# Shaping a nanobody against an Alkalispirochaeta protein

The target is the inner membrane component of T3SS domain-containing protein from Alkalispirochaeta, possibly a single domain of it.

Target sequence: MDPSWKVCPVCIAPVVGWLVWQKNGIPRQVFTLHEGRSVIGCGADCEVRLRGEGVARQHAQIVFSGSTARITKLSESAALTVNFEETASAPLIDGDLLKIGEEDFKFKCL

Starting nanobody, numbered sequentially along the chain: QVQLVETGGGLVQPGGSLRLSCTASGFTFSRRVLTWYRQAPGKQRELVAVIFLKDSDPNYTDSVRGRFTISRDNTKNMVYLQMNSLKPEDTAVYYCNVDNDSSWGQGTQVTVSS

Predicted structure:
């Protein structure tokens, strides 16, 4: 564990990944992703809270399981593209490009 | 409690250089994404540079690409921003951050004026 962080292990999952929000290839913001499930959407309960056009309340989730990560959309009408291909679900590797609704991201992980 | 300390700011003429440094107490940088942000008067804080542990090609906002270099030294628990060819529009308070956490240091003032 990482006691230097003063983080309660039973209360907060470790940070294991990031989404880099981009506009025209320019990084604008970094969102953290934690071990387990991170929900992406415009809802107030989402861990990655987006405000762009075409973002559902619970749009997609990223699940880290061991050393692997997978993104899956949570609504059939939600638009999701991984590396320029529309999909309902895909594995993610470091550097993958995502479009979630109309917003562009780069996925990064440990 | 994360405590971030930025240093290295100052007054410099256009075309000059500065090197900013940042360290943290209460945790280590070794597995974290490190960022520099800046905030000019009357403007929102903007991302300037980001560096990841696995990424040998850090990412920058367009206005600083080619002039600024972010780097990290995990053994010293430091992140740096080398700023070359400074312009008046680079005038701002510069902040480092870890994992885009809500905790911010005091920042370091960079002023570029003739």
């Amino acid at each position: 564990m990482d006691p230097s962080w003063k983080v309660c292990p039973v209360c907060i999952a470790p940070v294991v990944g990031w989404l880099v929000w981009q506009k025209n290839g320019i990084p604008r913001q970094v969102f953290t992703l934690h071990e387990g499930r991170s929900v992406i959407g415009c809802g107030a309960d989402c861990e990655v809270r987006l405000r762009g056009e075409g973002v559902a309340r619970q749009h997609a989730q990223i699940v880290f399981s061991g050393s692997t990560a997978r993104i899956t959309k949570l609504s059939e009408s939600a638009a999701l593209t991984v590396n320029f291909e529309e999909t309902a679900s895909a594995p993610l590797i470091d550097g993958d490009l995502l479009k979630i609704g109309e917003e562009d991201f780069k996925f990064k992980c440990l | 409690q994360v405590q971030l300390v930025e240093t290295g700011g100052g007054l410099v003429q256009p075309g000059g250089s500065l090197r900013l440094s940042c360290t943290a107490s209460g945790f280590t940088f070794s597995r974290r994404v490190l960022t520099w942000y800046r905030q000019a008067p009357g403007k929102q804080r903007e991302l300037v540079a980001v560096i990841f542990l696995k990424d040998s090609d850090p990412n920058y906002t367009d206005s600083v690409r080619g002039r600024f270099t972010i780097s990290r030294d995990n053994t010293k628990n430091m992140v740096y921003l080398q700023m070359n060819s400074l312009k008046p529009e680079d005038t701002a308070v510069y902040y480092c951050n870890v994992d885009n956490d809500s905790s911010w240091g005091q920042g370091t003032q960079v002023t570029v004026s003739s």

All structures and effects described here are computed predictions, and none has been confirmed by experiment.

## Around the target's Trp18 and Leu110

The first mutant carries D99E in the binder's CDR3, and its predicted affinity decreases relative to the starting design. Asp99 hydrogen-bonds to the target's Trp18 and rests against its Thr32. Glutamate keeps the negative charge but holds it one methylene farther out. The mutant cannot be placed on the target with confidence, so its contacts are unknown, but the result suggests that reach matters here as well as charge.

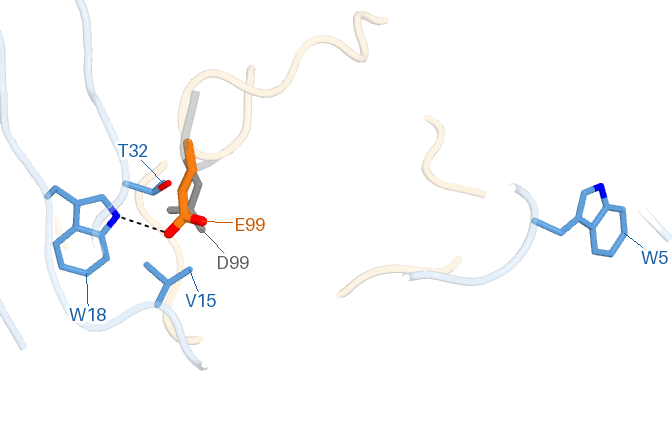
D99E is shown with the old side chain in gray, the new one in orange and target residues, including Trp18 and Thr32, in blue. Each close-up shows one of several predicted models, with close polar atoms joined by dashes; the text goes by what most predictions agree on, which may be fewer bonds.

D99W, at the same position, is strongly disfavored by the calculation, and again no reliable binding arrangement emerges. Tryptophan replaces a small carboxylate with a large ring system that cannot accept a hydrogen bond in the same way. It probably both gives up the bond to the target's Trp18 and crowds the space beside Thr32.

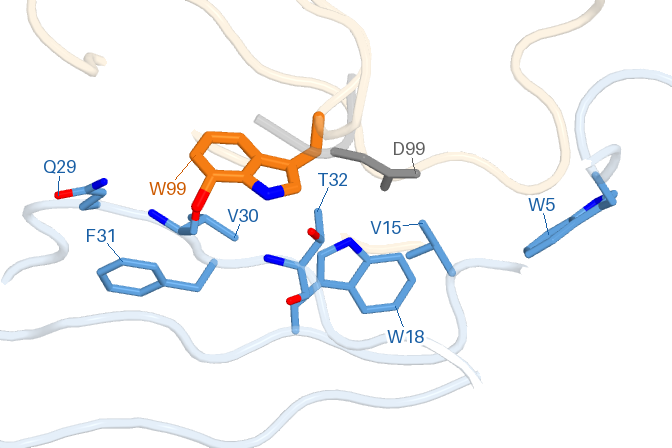
D99W is shown near the target's Trp18, Val30, Phe31 and Thr32.

In CDR2, K54I is predicted to weaken binding. The binder's Lys54 lies against the target's Cys109 and Leu110 and hydrogen-bonds to the backbone of Leu110. Isoleucine might seem a natural partner for a leucine, but it is shorter than lysine, branched and without a polar tip. Those differences may explain the loss, although the mutant's position is too uncertain to tell.

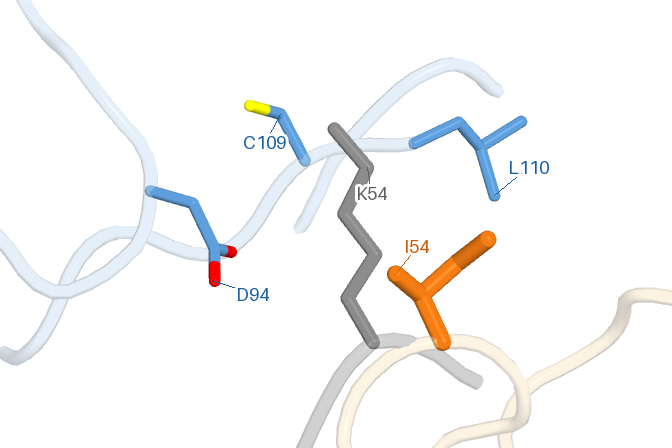
K54I is shown beside the target's Asp94, Cys109 and Leu110.

Combining T28W in CDR1 with D99E reduces predicted binding. The binder's Thr28 has no consistent contact with the target, and the double mutant has no dependable placement. Since D99E is already unfavorable alone, the added tryptophan evidently fails to rescue it, and we learn little else about position 28.

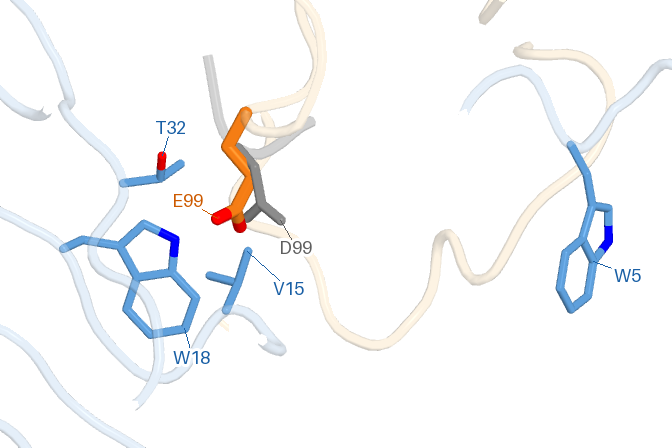
The D99E swap of this mutant is shown with the target's Val15, Trp18 and Thr32.

With R31N, F52K and K54A together, predicted affinity decreases sharply. The binder's Arg31, in CDR1, only grazes the target's Trp18 and Leu110, whereas Phe52, in CDR2, sits against Trp18, Val20 and Lys108. A lysine at 52 would bring positive charge to a largely nonpolar patch beside another lysine, and alanine at 54 lacks the reach of the original side chain. Both are plausible costs, but the swaps cannot be separated and the modelled complex is unreliable. The starting design remains the current lead.

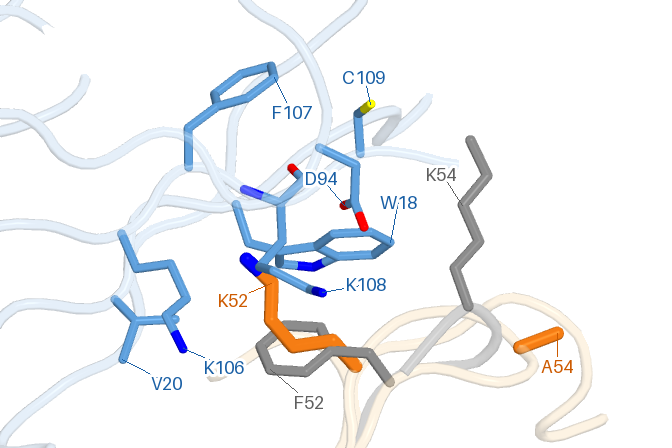
F52K and K54A are shown with the mutant laid onto the earlier design's pose, near the target's Trp18, Val20, Lys108 and Cys109.

## The target's Pro27 and Val30

N59D, in CDR2, is predicted to strengthen binding greatly, and this mutant becomes the current lead. Asparagine and aspartate are almost the same size, and both lie against the target's Pro27. The contact changes appear elsewhere in CDR2: the binder's Leu53 comes to rest on the target's Trp18 as Phe52 loses that contact, and the salt bridge to the target's Lys108 passes from Asp55 to Asp57.

The Pro27 contact therefore does not explain the gain. One possibility is that the added negative charge suits a target face bearing Arg28, Lys106 and Lys108, though Asp59 shows no salt bridge of its own.

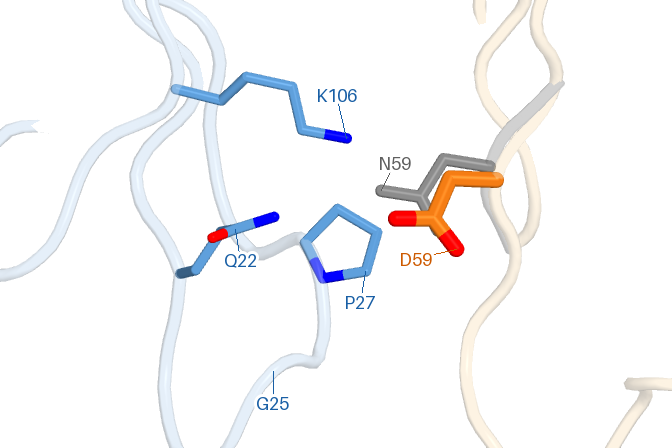
N59D is shown with the target's Gln22, Gly25, Pro27 and Lys106.

The CDR3 pair N100S and S102P improves predicted binding, and both swaps are carried into the current lead. The binder's Asn100 hydrogen-bonds to the backbone of the target's Val30 and also leans on that residue. The smaller Ser100 keeps the bond without the packing, while neither serine nor proline at 102 touches the target consistently. Serine may make the bond more comfortably, or proline may restrict the loop to a useful shape, but neither swap is tested alone.

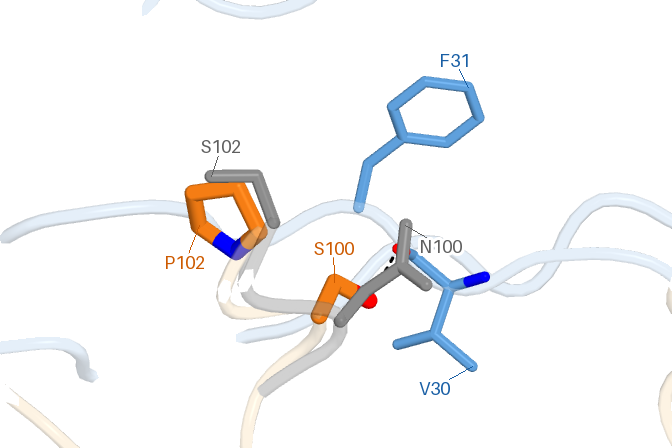
N100S and S102P are shown near the target's Val30 and Phe31, with the old binder laid onto the new pose.

The reversal D59N greatly reduces predicted binding. Asn59 still sits on the target's Pro27, just as Asp59 does, so the contacts again offer no explanation. The comparison is useful nonetheless, because it shows that the preference for aspartate survives the changes in CDR3. With shape nearly constant, charge is the likeliest reason.

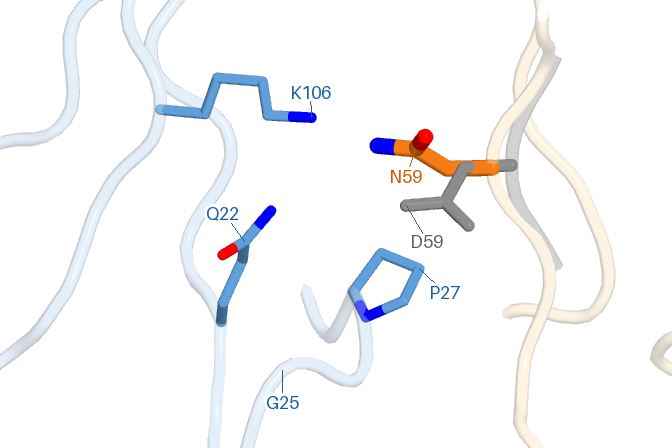
D59N is shown beside the target's Gly25, Pro27 and Lys106.

The calculation strongly disfavors a mutant with V50L, L53F and D99Y. In the current lead, CDR2's Val50 touches the target's Pro27, Leu53 touches Trp18 and Leu110, and CDR3's Asp99 bonds to Trp18. Every swap adds bulk at an existing contact, and no trustworthy complex results. Tyrosine at 99 echoes the unfavorable tryptophan there, but the other swaps may contribute too.

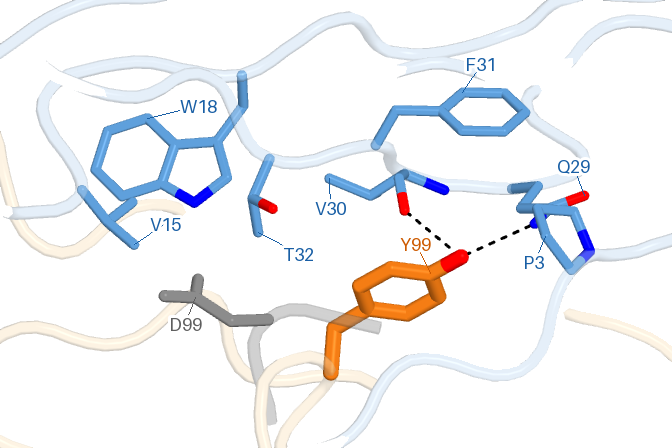
The D99Y swap is shown among the target's Val15, Trp18, Val30 and Thr32.

## CDR2 and the loops at the target's Asp94 and Leu110

When K54R accompanies D59N, predicted affinity decreases. In the current lead, the binder's Lys54 no longer holds a steady contact. Arg54 reaches the target's Asp94 and Leu110, forming a salt bridge with the former and a hydrogen bond to the backbone of the latter. Asn59 stays on Pro27 and adds a bond to the backbone of the target's Gly25.

These new contacts look attractive, yet they do not make up for the loss of Asp59. The drop is milder than with D59N alone, which suggests that arginine compensates in part.

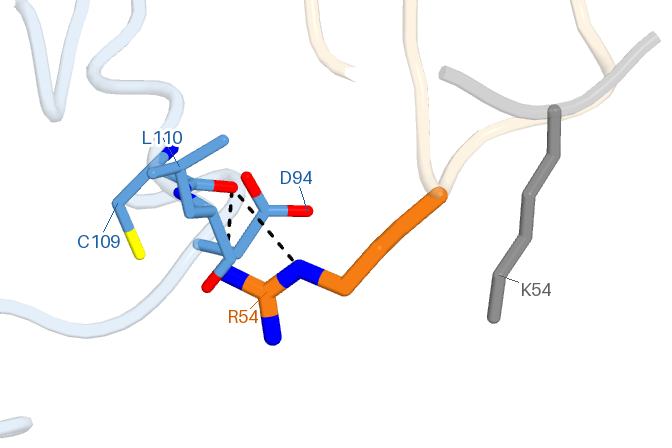
K54R is shown near the target's Asp94, Cys109 and Leu110, with the old binder laid onto the new pose.

L53V, D59Y and S100R together are predicted to weaken binding severely. Valine shortens the side chain that meets the target's Trp18 and Leu110, tyrosine removes the favored charge beside Pro27, and arginine puts a long cation where serine bonds to the Val30 backbone. Losing Asp59 is costly in other mutants and could account for much of this. With no credible placement for the mutant, the share of each swap stays unknown.

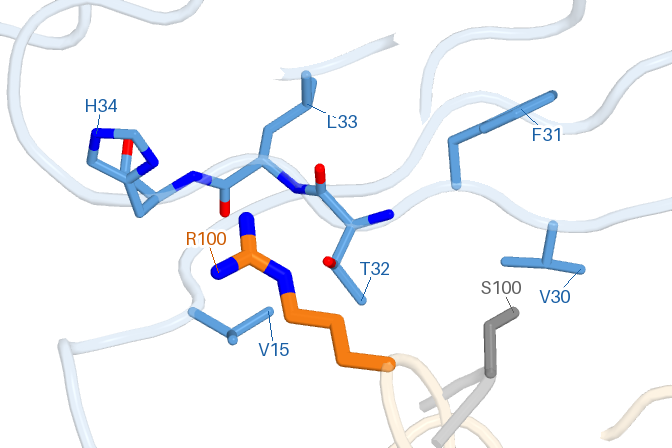
S100R is shown with the mutant laid onto the earlier design's pose, near the target's Val30, Phe31 and Thr32.

K54R by itself leaves predicted binding essentially unchanged, and the current lead keeps its lysine. Arg54 settles against the target's Asp94 and Leu110, but without the salt bridge or backbone bond seen alongside Asn59. The position tolerates another long, positive side chain, and the extra touch brings no clear benefit.

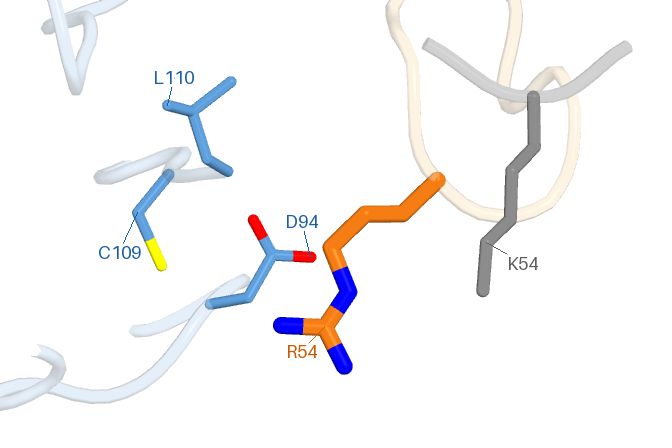
The lone K54R swap is shown with the target's Asp94, Cys109 and Leu110, the old binder laid onto the new pose.

The combination of V33A, L53P and K54R is favored by the calculation and becomes the current lead. In CDR1, Ala33 keeps valine's contact with the target's Trp18. Pro53 keeps leucine's contacts with Trp18 and Leu110, and Arg54 again meets Asp94 and Leu110. Meanwhile the binder's Phe52 regains Trp18 and also reaches the target's Val30.

Smaller residues at 33 and 53 may let the phenylalanine seat more fully, and proline may stiffen CDR2. Because K54R alone is neutral, the gain probably involves one or both of the other swaps, perhaps in concert with the arginine.

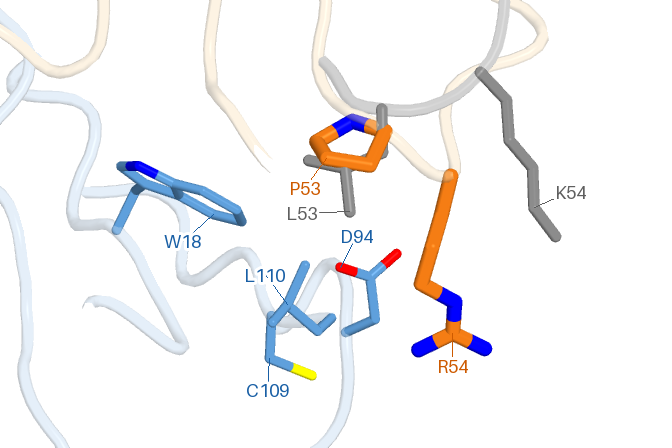
L53P and K54R are shown against the target's Trp18, Asp94, Cys109 and Leu110.

## CDR3, CDR2 and the target's strands

Predicted affinity falls steeply with D99F. Phe99 finds a contact on the target's Val30, but the bond to Trp18 and the contact with Thr32 are gone. The damage also spreads: the binder's Ser100 loses its bond to the Val30 backbone, and Arg31 loses the contact it now makes with the target's Leu110. The ring seems to push its neighbors out of position, which fits the poor showing of the other aromatic residues at 99.

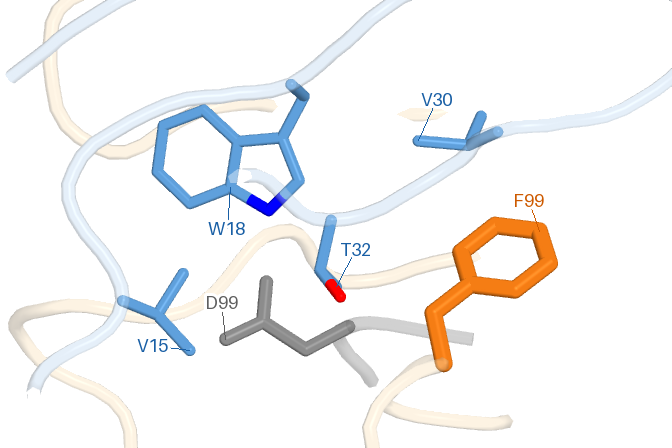
D99F is shown with the target's Val15, Trp18, Val30 and Thr32.

A mutant bearing R31K, F52E and S100L shows greatly reduced predicted binding and cannot be positioned reliably. Lysine is a conservative replacement for the arginine on the target's Leu110. Glutamate, however, puts charge where Phe52 covers Trp18, Val20, Val30 and Lys108, and leucine has no hydroxyl to offer the Val30 backbone. Even a possible pairing of glutamate with Lys108 does not save this combination, though no single swap can be blamed.

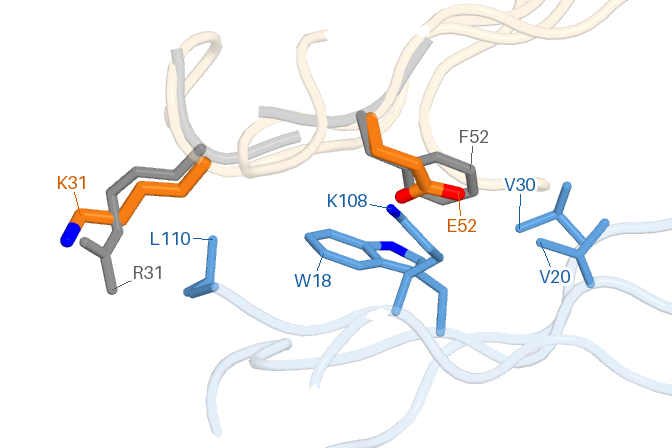
F52E and R31K are shown with the mutant laid onto the earlier design's pose, near the target's Trp18, Val20, Val30, Lys108 and Leu110.

D99N is disfavored by the calculation. Asn99 only brushes the target's Thr32 and makes no bond to Trp18, and the binder's Phe52 loses its contact with Val30. Asparagine preserves size without charge, while glutamate preserves charge without size, and both fall short. The site appears to want a carboxylate at just the reach of aspartate.

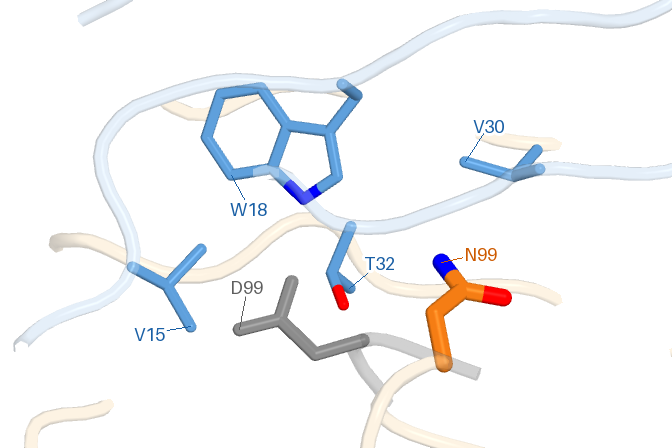
D99N is shown beside the target's Val15, Trp18, Val30 and Thr32.

F52N, D55H and S100I together are predicted to weaken binding greatly. Asparagine removes the aromatic ring from the target's nonpolar patch. Histidine removes the negative charge of the binder's Asp55, which in the current lead once more forms the salt bridge with the target's Lys108. Isoleucine takes away the hydroxyl facing the Val30 backbone. Any of these could matter, and the complex is too uncertain to distinguish them.

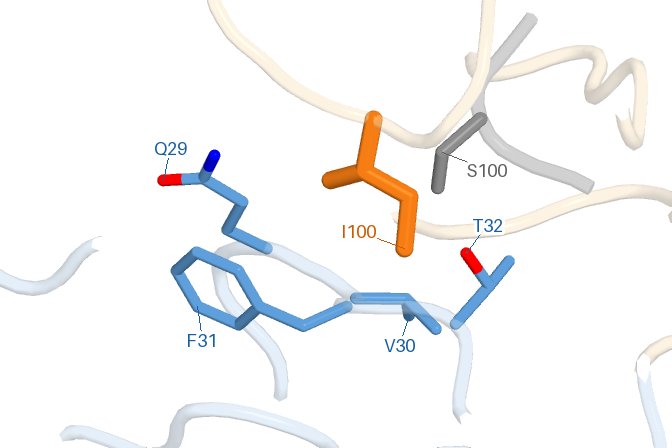
The S100I swap is shown near the target's Gln29, Val30, Phe31 and Thr32.

## What this target wants from a binder

The best design overall carries V33A, L53P, K54R, N59D, N100S and S102P. Its predicted binding is greatly improved over the start, and its interface is modelled with confidence.

Final sequence: QVQLVETGGGLVQPGGSLRLSCTASGFTFSRRALTWYRQAPGKQRELVAVIFPRDSDPDYTDSVRGRFTISRDNTKNMVYLQMNSLKPEDTAVYYCNVDSDPSWGQGTQVTVSS

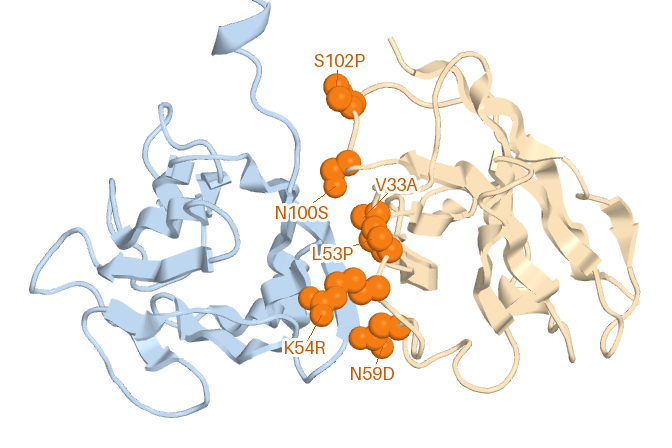
The final complex is shown with the target in pale blue, the binder in pale orange and the side chains that differ from the start as orange spheres.

The predictions favor a binder that surrounds the target's Trp18 with a mix of shapes. Phe52 covers it along with Val20, Val30 and Lys108, compact Ala33 and Pro53 fit alongside, and Asp99 supplies a hydrogen bond. The clearest preferences, each supported by single swaps, are for aspartate at 99 and aspartate at 59, beside the target's Pro27.

Around that core, the favored design has a small polar residue at 100 for the target's Val30 backbone, Asp55 paired with Lys108, and a long basic residue at 54 toward Asp94 and Leu110. The binder's Arg31 also touches Leu110, while framework Leu47 and Asp62 rest on the target's strand from Ile26 to Arg28.

The calculations argue against lengthening, neutralizing or making aromatic the side chain at 99, removing the charge at 59, and placing isoleucine at 54. Polar or charged residues at 52 and bulky ones at 100 also look unfavorable, although that evidence comes only from mutants with several swaps.